# Fitting a helical minibinder to a Microviridae nonstructural protein

How can a small helical protein cover an oily surface while accommodating the charges around it? The site on this target, a nonstructural protein from Microviridae sp., mixes aromatic and aliphatic side chains with acidic and basic ones. The binder is an 88-residue minibinder with three helices.

Target sequence: MKTILCSIFDIKSGVYTAPSAFMNDATAIRSATILRADPASPMYAHPEDYVLYKIGEFENTDCSITMETPPIPLGKFIEFKVPAAPTAVDPKNENDPRLEEAKS

Starting binder: SAITKEQEKEIYELKKEYNELLKKYGDYYSGNEKLLALAFAAAEFALVDFDLIEEDGEDSEEEVQFFLEQVRQSLAALKKAAEAAAAN

Co-folded model of the target and the binder:
């Protein structure tokens, strides 16, 4: 099974997160969009300060890595469009991911 | 979906554990929280990624095992980061 590897770069601190694997670029961007929408996440407060990078591909059958040289910016978090998030009077209710779980 | 009942229980417990860590350490403005905030982001990334794989309904046993292990590792790293922050 082949996955892409991504990392979040914090422009202000100059640090990358530990890499995460995703099925493809679209899944990584969709996941990042959900992160941006979570008020508990630093990407919510300052989406202009974080960049999603694709850094390579991982094949789990032989533990091989194909590096992206240089890393490919998939976008700044500010570019990832959040589904219509209302301007809320009580933001802690808005940052509860369990609201989406209750919908299912 | 290829997820087993044991794996469903495990992901539920991992999500519960993440939320407990978030309640205990989730105040990012009160200290050396920058690295801890990035560890929380990475763990949430893994949890969201697993949910999207399961939601698509085309997941295989191999996919479930791989992404569940990624959640386990991200949560372990988050716990370690939280312990280091609390020790200072």
């Amino acid at each position: 099974m082949k996955t892409i590897l991504c990392s979040i770069f914090d422009i202000k601190s100059g640090v990358y997160t530990a890499p995460s694997a995703f099925m493809n670029d679209a899944t990584a961007i969709r996941s990042a969009t959900i992160l941006r929408a979570d008020p508990a996440s630093p990407m919510y407060a300052h989406p202009e300060d974080y960049v999603l990078y694709k850094i390579g591909e991982f094949e789990n059958t032989d533990c091989s890595i194909t590096m992206e040289t240089p890393p490919i910016p998939l976008g700044k978090f500010i570019e990832f469009k959040v589904p219509a998030a209302p301007t809320a009077v009580d933001p802690k209710n808005e940052n509860d991911p369990r609201l989406e779980e209750a919908k299912s | 979906s290829a997820i087993t009942k044991e794996q469903e229980k495990e992901i539920y417990e991992l999500k519960k554990e993440y939320n407990e860590l978030l309640k205990k350490y989730g105040d990012y403005y009160s200290g050396n929280e920058k690295l801890l905030a990035l560890a929380f982001a990475a763990a949430e990334f893994a949890l969201v990624d697993f949910d999207l794989i399961e939601e698509d309904g085309e997941d295989s046993e191999e996919e479930v095992q791989f992404f569940l292990e990624q959640v386990r590792q991200s949560l372990a790293a988050l716990k370690k980061a939280a312990e280091a922050a609390a020790a200072n």

All structures here are computed rather than measured, as is every verdict on whether a change helps, harms or preserves binding. Each candidate adds mutations to the reference, the best binder up to that point.

## Helices 2 and 3

Q: Suppose D49N is introduced into the starting binder. What happens to binding?

A: Predicted binding increases, and this candidate becomes the reference. Both Asp49 and Asn49, in helix 2, rest against target Phe22, while binder Asp56 loses its salt bridge to target Arg30. The contacts do not explain the gain, but a neutral amide may be cheaper to bury beside an aromatic ring than a carboxylate.

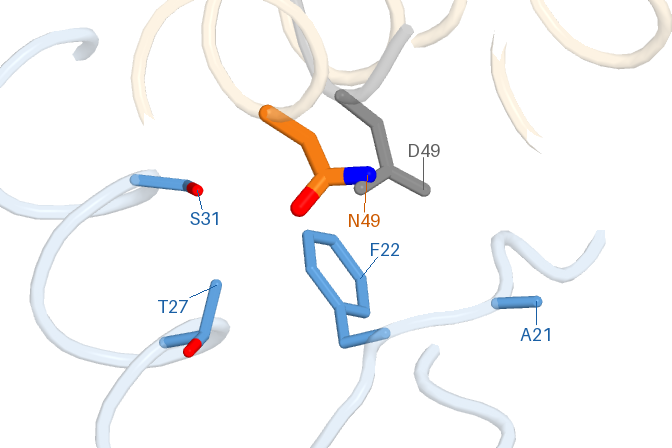
D49N near target Ala21, Phe22, Thr27 and Ser31, with the old side chain gray, the new one orange and target residues blue. In every panel, a dashed line is a polar contact in that particular model; a bond that most other predictions lack is treated as absent in the text.

Q: Is A42V/V48I a neutral change as far as binding goes?

A: No, it is predicted to be beneficial, and both helix 2 mutations are carried forward. Ala42 only grazes target Ser20, whereas Val42 reaches target Thr17. Ile48 keeps the partners of Val48, target Ser31, Ile34 and Leu35. Nearby, binder Phe45 gains target Ser20, while binder Leu38 and Gln70 lose target Val15 and Ser20, respectively. The larger side chains may fill the interface better, though neither can be credited alone.

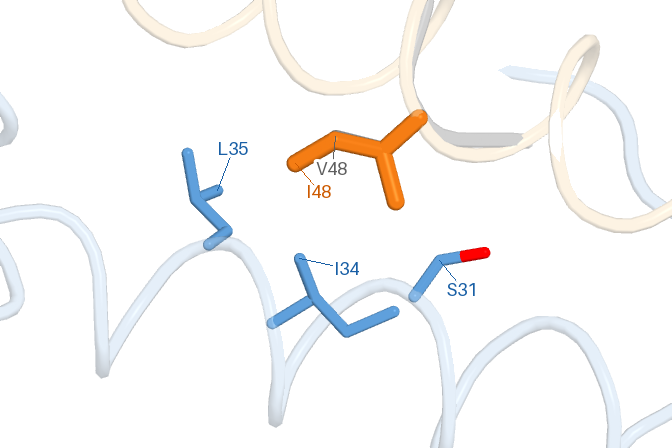
V48I beside target Ser31, Ile34 and Leu35.

Q: Can I order K34I without worrying about losing binding?

A: No, predicted binding drops sharply, and the reference stands. Lys34, in helix 2, forms a salt bridge with target Asp10 and a hydrogen bond with target Tyr50. Isoleucine can make neither, which probably explains why the variant cannot be placed reliably on the target.

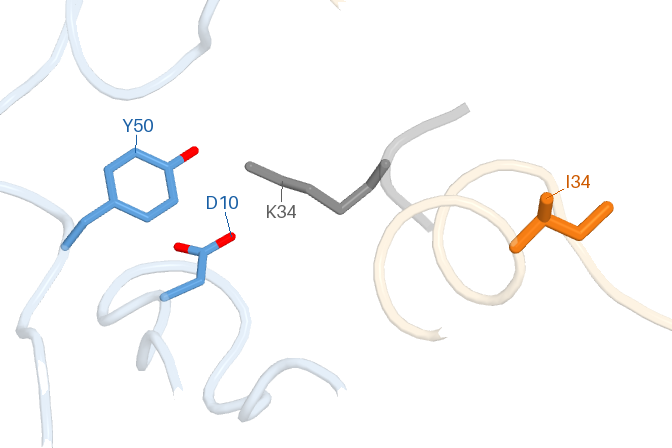
K34I laid onto the earlier pose, with target Asp10 and Tyr50.

Q: Could V64I boost the binder's affinity for the target?

A: No, predicted binding stays about level, so Val64 remains. Neither side chain at this helix 3 position touches the target consistently, leaving the extra carbon little to contribute.

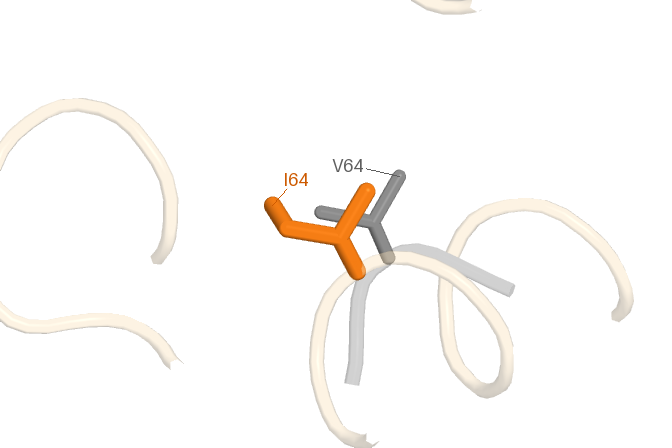
V64I, with no target residue close enough to draw.

## The polar rim

Q: How does the K9Y/L38M variant bind compared with the reference?

A: It is predicted to bind much as the reference does and is not kept. In helix 1, Tyr9 reaches target Arg98, where Lys9 has no steady partner. In helix 2, Met38 lies against target Thr17 just as Leu38 does. Binder Ala41 loses touch with target Met43, so gains and losses may cancel.

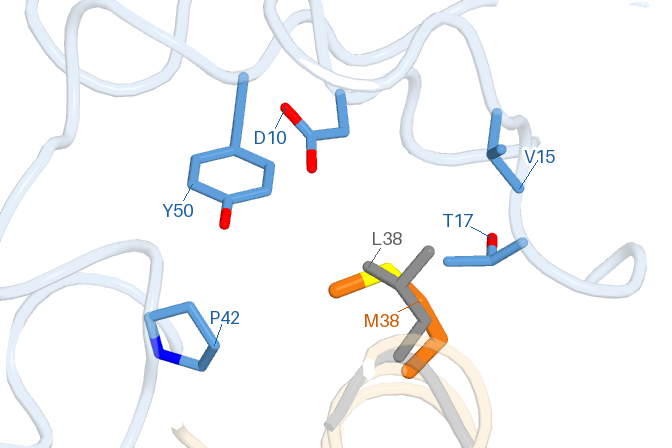
L38M near target Asp10, Val15, Thr17, Pro42 and Tyr50.

Q: What would you expect A41I/E58D to do to binding strength, if anything?

A: It is predicted to weaken binding greatly and is dropped. Ala41, in helix 2, sits against target Met43, while the binder's loop residue Glu58 has no lasting target contact. The variant has no dependable pose. A branched isoleucine may crowd a space suited to alanine, although an effect of Asp58 on the loop cannot be excluded.

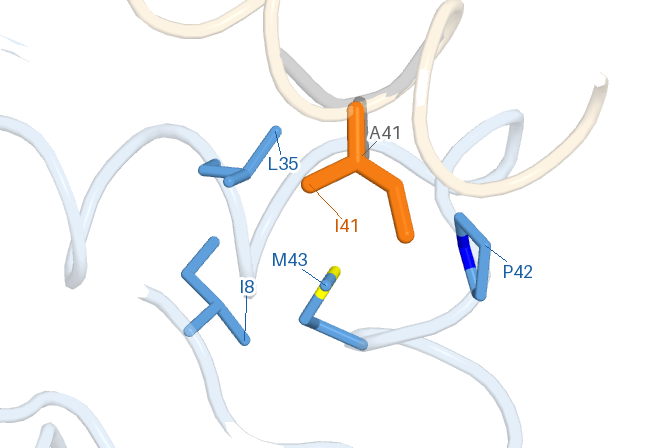
A41I laid onto the earlier pose, with target Ile8, Leu35, Pro42 and Met43.

Q: If E44R is introduced, what happens to binding?

A: Predicted binding stays put, and Glu44 is retained. This helix 2 glutamate touches target Leu35 and lies near the like charge of target Asp38. Arg44 keeps the leucine contact and forms a salt bridge with the aspartate. Water may screen these charges enough that the better pairing earns little.

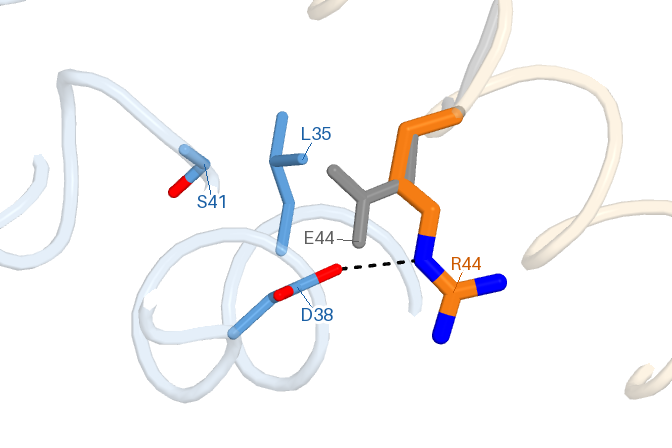
E44R beside target Leu35, Asp38 and Ser41.

Q: Is L22I/E55F neutral for binding?

A: No, it is predicted to be highly detrimental and is discarded. Leu22, in helix 1, just brushes target Ala40, and Glu55, in helix 2, forms a salt bridge with target Arg30. No convincing complex emerges for the variant. Phenylalanine cannot supply that bridge, and isoleucine may disturb helix 1, so either could be responsible.

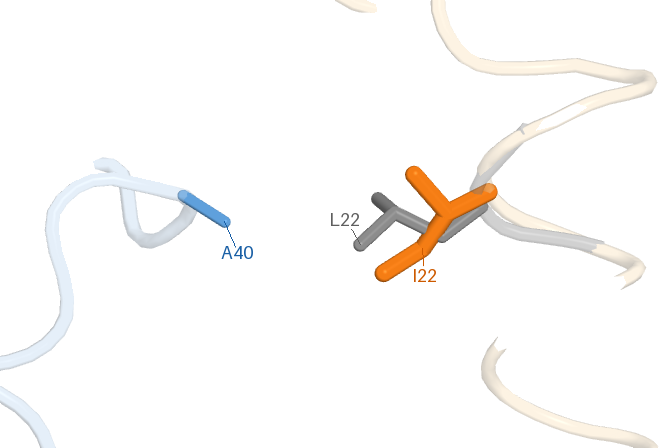
L22I laid onto the earlier pose, with target Ala40.

Q: Can I order D56A without risking binding?

A: Yes, predicted binding holds steady, though the reference is unchanged. Asp56, in helix 2, pairs with target Arg30 in the starting design but has no steady partner in this reference. Ala56 has none either, so apparently little is given up.

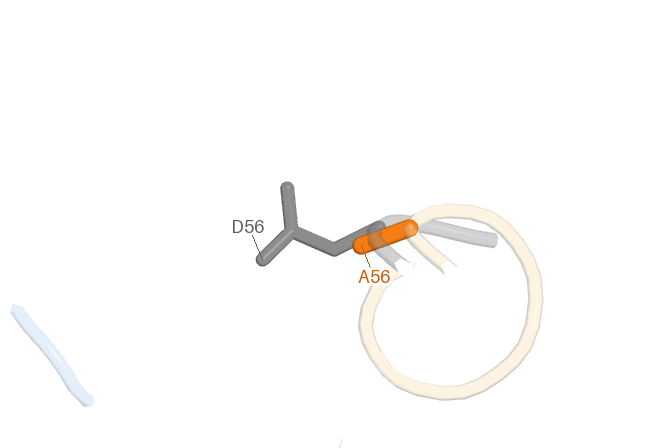
D56A, with no target residue within drawing range.

Q: Could Y12W/E44M raise affinity?

A: No, predicted binding falls steeply, and neither mutation is kept. Tyr12, in helix 1, makes no consistent target contact here, while binder Glu44 adjoins target Leu35 and Asp38. The variant's placement is uncertain. Position 44 accepts either charge, so it may need a polar side chain, or the bulky tryptophan may be the problem.

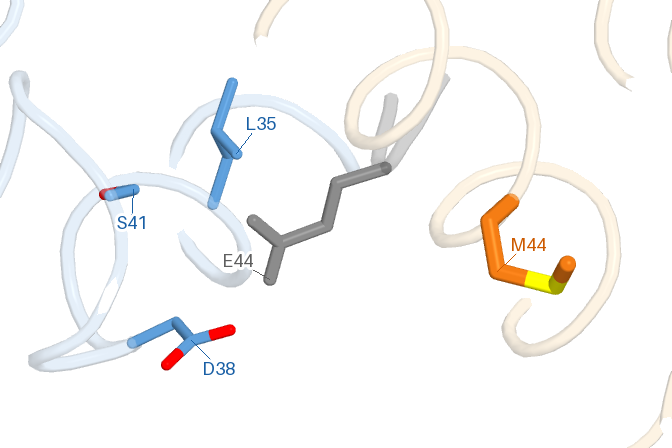
E44M laid onto the earlier pose, with target Leu35, Asp38 and Ser41.

## The hydrophobic patch and its border

Q: How does the F45V variant compare with the reference in binding?

A: It is predicted to bind about equally well and is not adopted. Phe45, in the middle of helix 2, packs against target Ile8, Ser20, Phe22, Ser31, Ala32, Leu35 and Leu52. Of these, Val45 keeps only Phe22, Ser31 and Leu35, while binder Lys34 adds packing against target Asp10. Despite its reach, the aromatic ring appears dispensable.

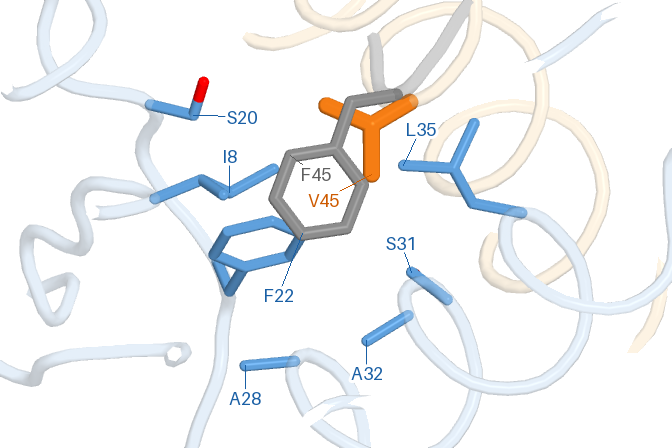
F45V among target residues including Ile8, Phe22, Ser31 and Leu35.

Q: What would you expect E44K to do to binding?

A: Probably nothing, according to the prediction, so Glu44 stays. Like arginine, Lys44 preserves contact with target Leu35 and replaces the repulsion from target Asp38 with a salt bridge. Binder Ala41 loses target Met43. Again, an attractive charge pair brings no evident advantage.

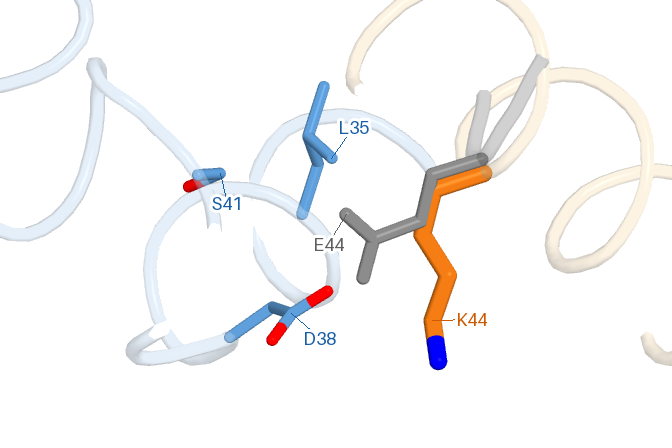
E44K beside target Leu35, Asp38 and Ser41.

Q: Suppose N49H/F67E is introduced. What happens to binding?

A: Predicted binding decreases greatly, and the reference stands. The binder adopts a different pose, with His49 touching target Thr27 instead of Phe22. In helix 3, Phe67 covers target Ala21, Phe22 and Met23, but Glu67 retains only Met23. A charge probably suits this oily surface poorly, though the histidine may share the blame.

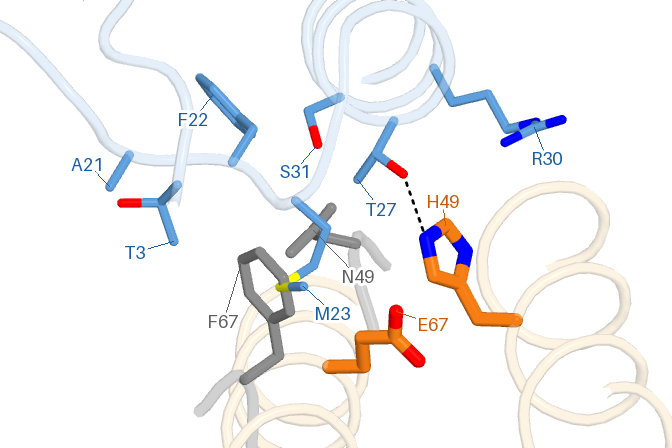
N49H/F67E near target residues including Ala21, Phe22, Met23 and Thr27.

Q: Is L38N/F45L a neutral change for binding?

A: No, it is predicted to be beneficial and becomes the reference. Asn38 keeps the contact of Leu38 with target Thr17. Leu45 holds target Ile8, Phe22, Ser31 and Leu35, giving up the ring's other partners.

The pose shifts, and helix 1 gains contacts with a target loop: binder Lys15 meets target Pro91, binder Tyr18 meets target Lys92, and binder Asn19 hydrogen-bonds to that lysine's backbone. Binder Lys34 loses its hydrogen bond to target Tyr50, and binder Ala41 leaves target Met43. The new seating may account for the gain, but the two mutations cannot be separated.

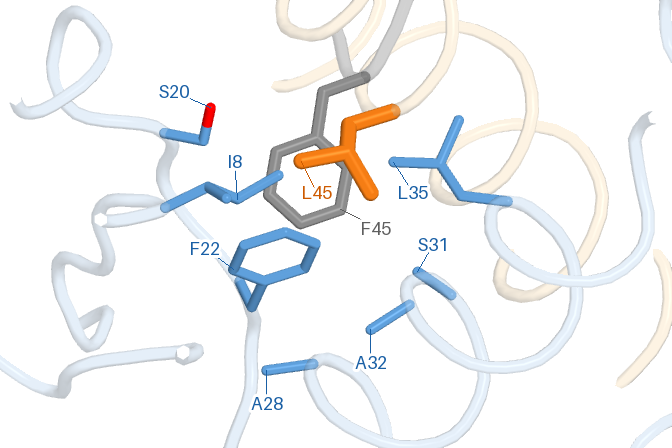
F45L among target residues including Ile8, Phe22, Ser31 and Leu35.

## Helix 1, the adjoining loop and the Arg30 edge

Q: Can I order N32G/L52D without worrying about binding?

A: Yes, binding is predicted to hold, although the candidate is not kept. The binder's loop residue Asn32 hydrogen-bonds to target Asp10 and Tyr50 and touches target Pro42, whereas Gly32 merely skims the proline. In helix 2, Leu52 lies against target Arg30, Ser31 and Ile34, while Asp52 keeps only Arg30 and forms a salt bridge with it. Helix 1 also releases target Pro91 and Lys92. The bridge may offset these losses.

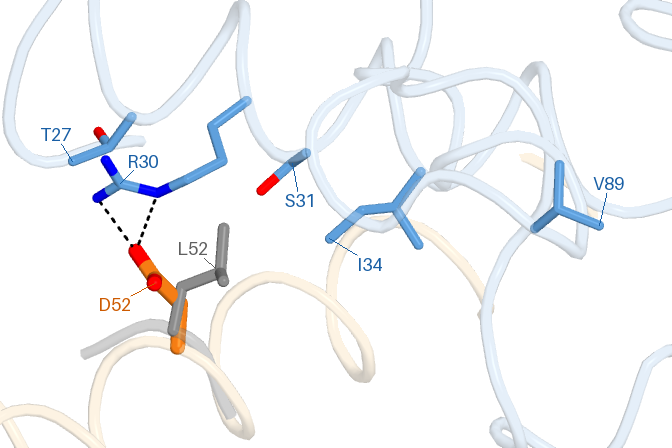
L52D near target Thr27, Arg30, Ser31, Ile34 and Val89.

Q: Could K5N boost affinity?

A: No, predicted binding stays level, so Lys5 remains. This helix 1 lysine hardly reaches target Ser104, and Asn5 has no steady partner. The contacts with target Pro91 and Lys92 vanish here too, suggesting that they are not essential.

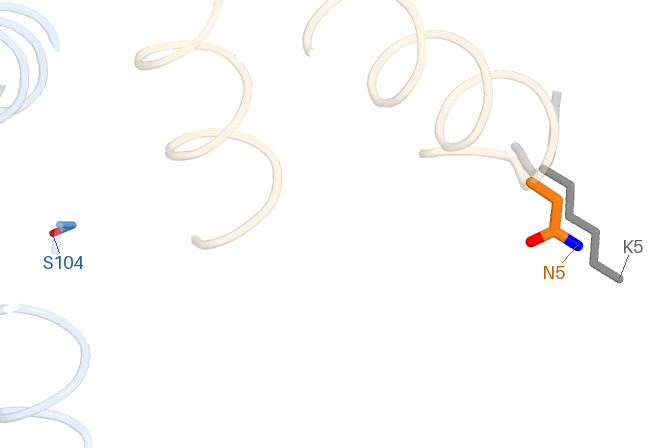
K5N with target Ser104.

Q: How does the S30D/L52D variant bind relative to the reference?

A: It is predicted to bind far more weakly and is set aside, with no trustworthy pose. Ser30, in helix 1, shares a backbone-to-backbone hydrogen bond with target Ala40, and binder Leu52 covers target Arg30, Ser31 and Ile34. Because L52D is tolerated alongside N32G, suspicion falls on Asp30, whose charge may disrupt the close backbone approach. The combination could also be at fault.

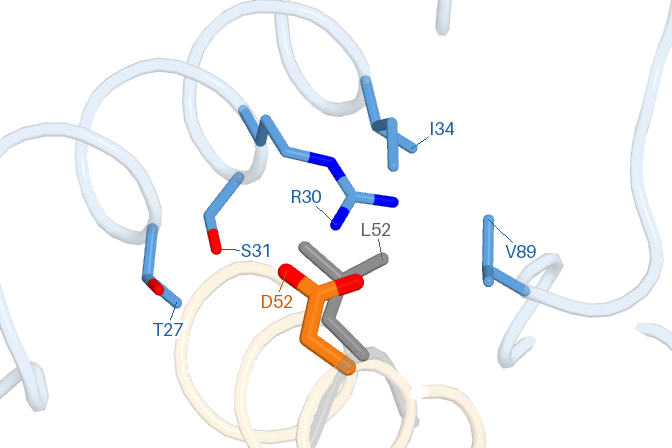
L52D laid onto the earlier pose, with target Thr27, Arg30, Ser31, Ile34 and Val89.

Q: What would you expect L22I/N49M to do to binding?

A: It is predicted to weaken binding severely and is not retained. The binder docks differently: position 22 moves from target Ala40 to target Pro86, Thr87 and Ala88, and position 49 from target Phe22 to target Met23 and Thr27. Both candidates containing L22I fare badly, as do both with a larger residue replacing Asn49, but none isolates the cause.

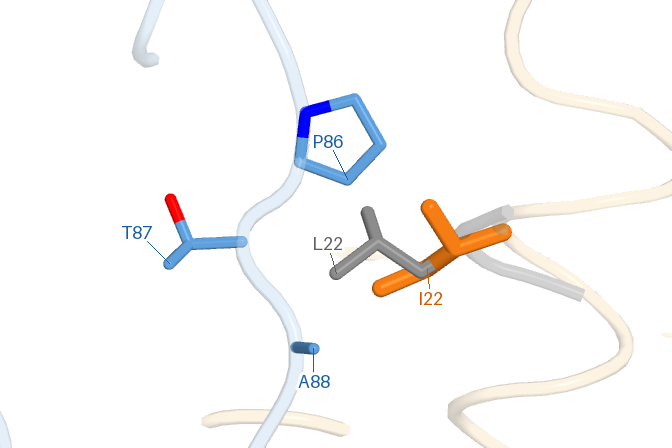
L22I with the old binder laid onto the new pose, near target Pro86, Thr87 and Ala88.

Q: If E13D is introduced, what happens to binding?

A: Predicted binding stays about the same, and Glu13 is retained. Neither acid at this helix 1 position engages the target steadily. The contacts with target Pro91 and Lys92 again disappear without apparent cost.

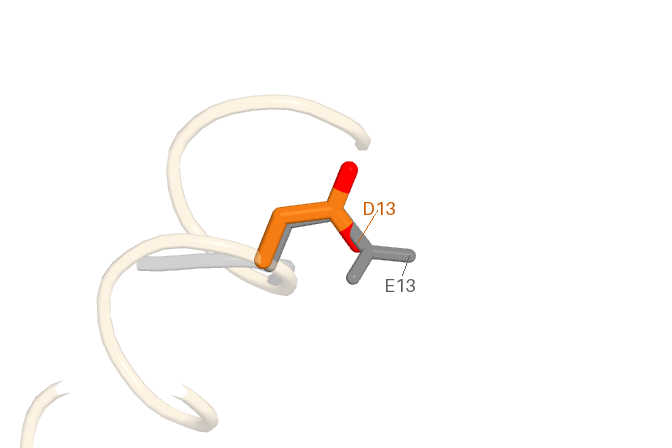
E13D, with no target residue near enough to show.

## The whole interface

The best design carries L38N/A42V/F45L/V48I/D49N. It has a confidently modelled interface and is predicted to bind far better than the starting binder.

Final binder: SAITKEQEKEIYELKKEYNELLKKYGDYYSGNEKLLANAFAVAELALINFDLIEEDGEDSEEEVQFFLEQVRQSLAALKKAAEAAAAN

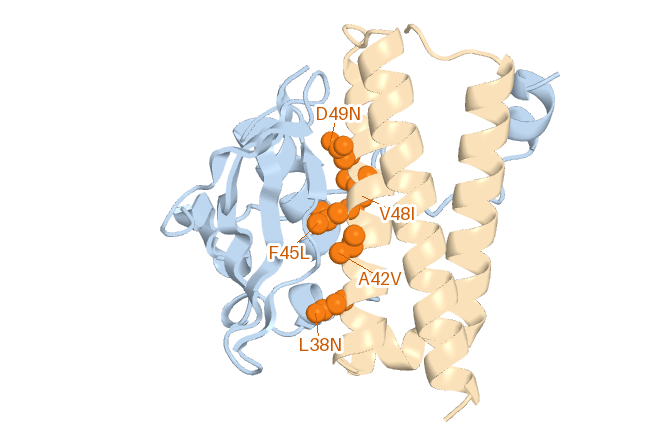
The final complex, with the target pale blue, the binder pale orange and side chains that differ from the start shown as orange spheres.

The predictions favor a nonpolar face on helix 2, with binder Leu45 and Ile48 covering the patch formed by target Ile8, Phe22, Ser31, Ile34 and Leu35. Position 45 needs no aromatic ring. Binder Asn38 and Val42 adjoin target Thr17, and on helix 3, Phe66 and Phe67 cover the surface around target Ala21.

The clearest polar preferences, each tested alone, are lysine at binder position 34, facing target Asp10, and asparagine over aspartate at position 49, beside target Phe22. Position 44 accepts either charge, and position 52 can take leucine or, at least alongside Gly32, aspartate. Conservative changes away from the interface and new salt bridges at the rim bring no predicted gain.

The predictions argue most directly against replacing binder Lys34 with isoleucine. On weaker evidence from paired mutations, they also disfavor bulk at binder positions 12, 41 and 49, acids at 30 and 67, isoleucine at 22, and nonpolar replacements for Glu44 and Glu55.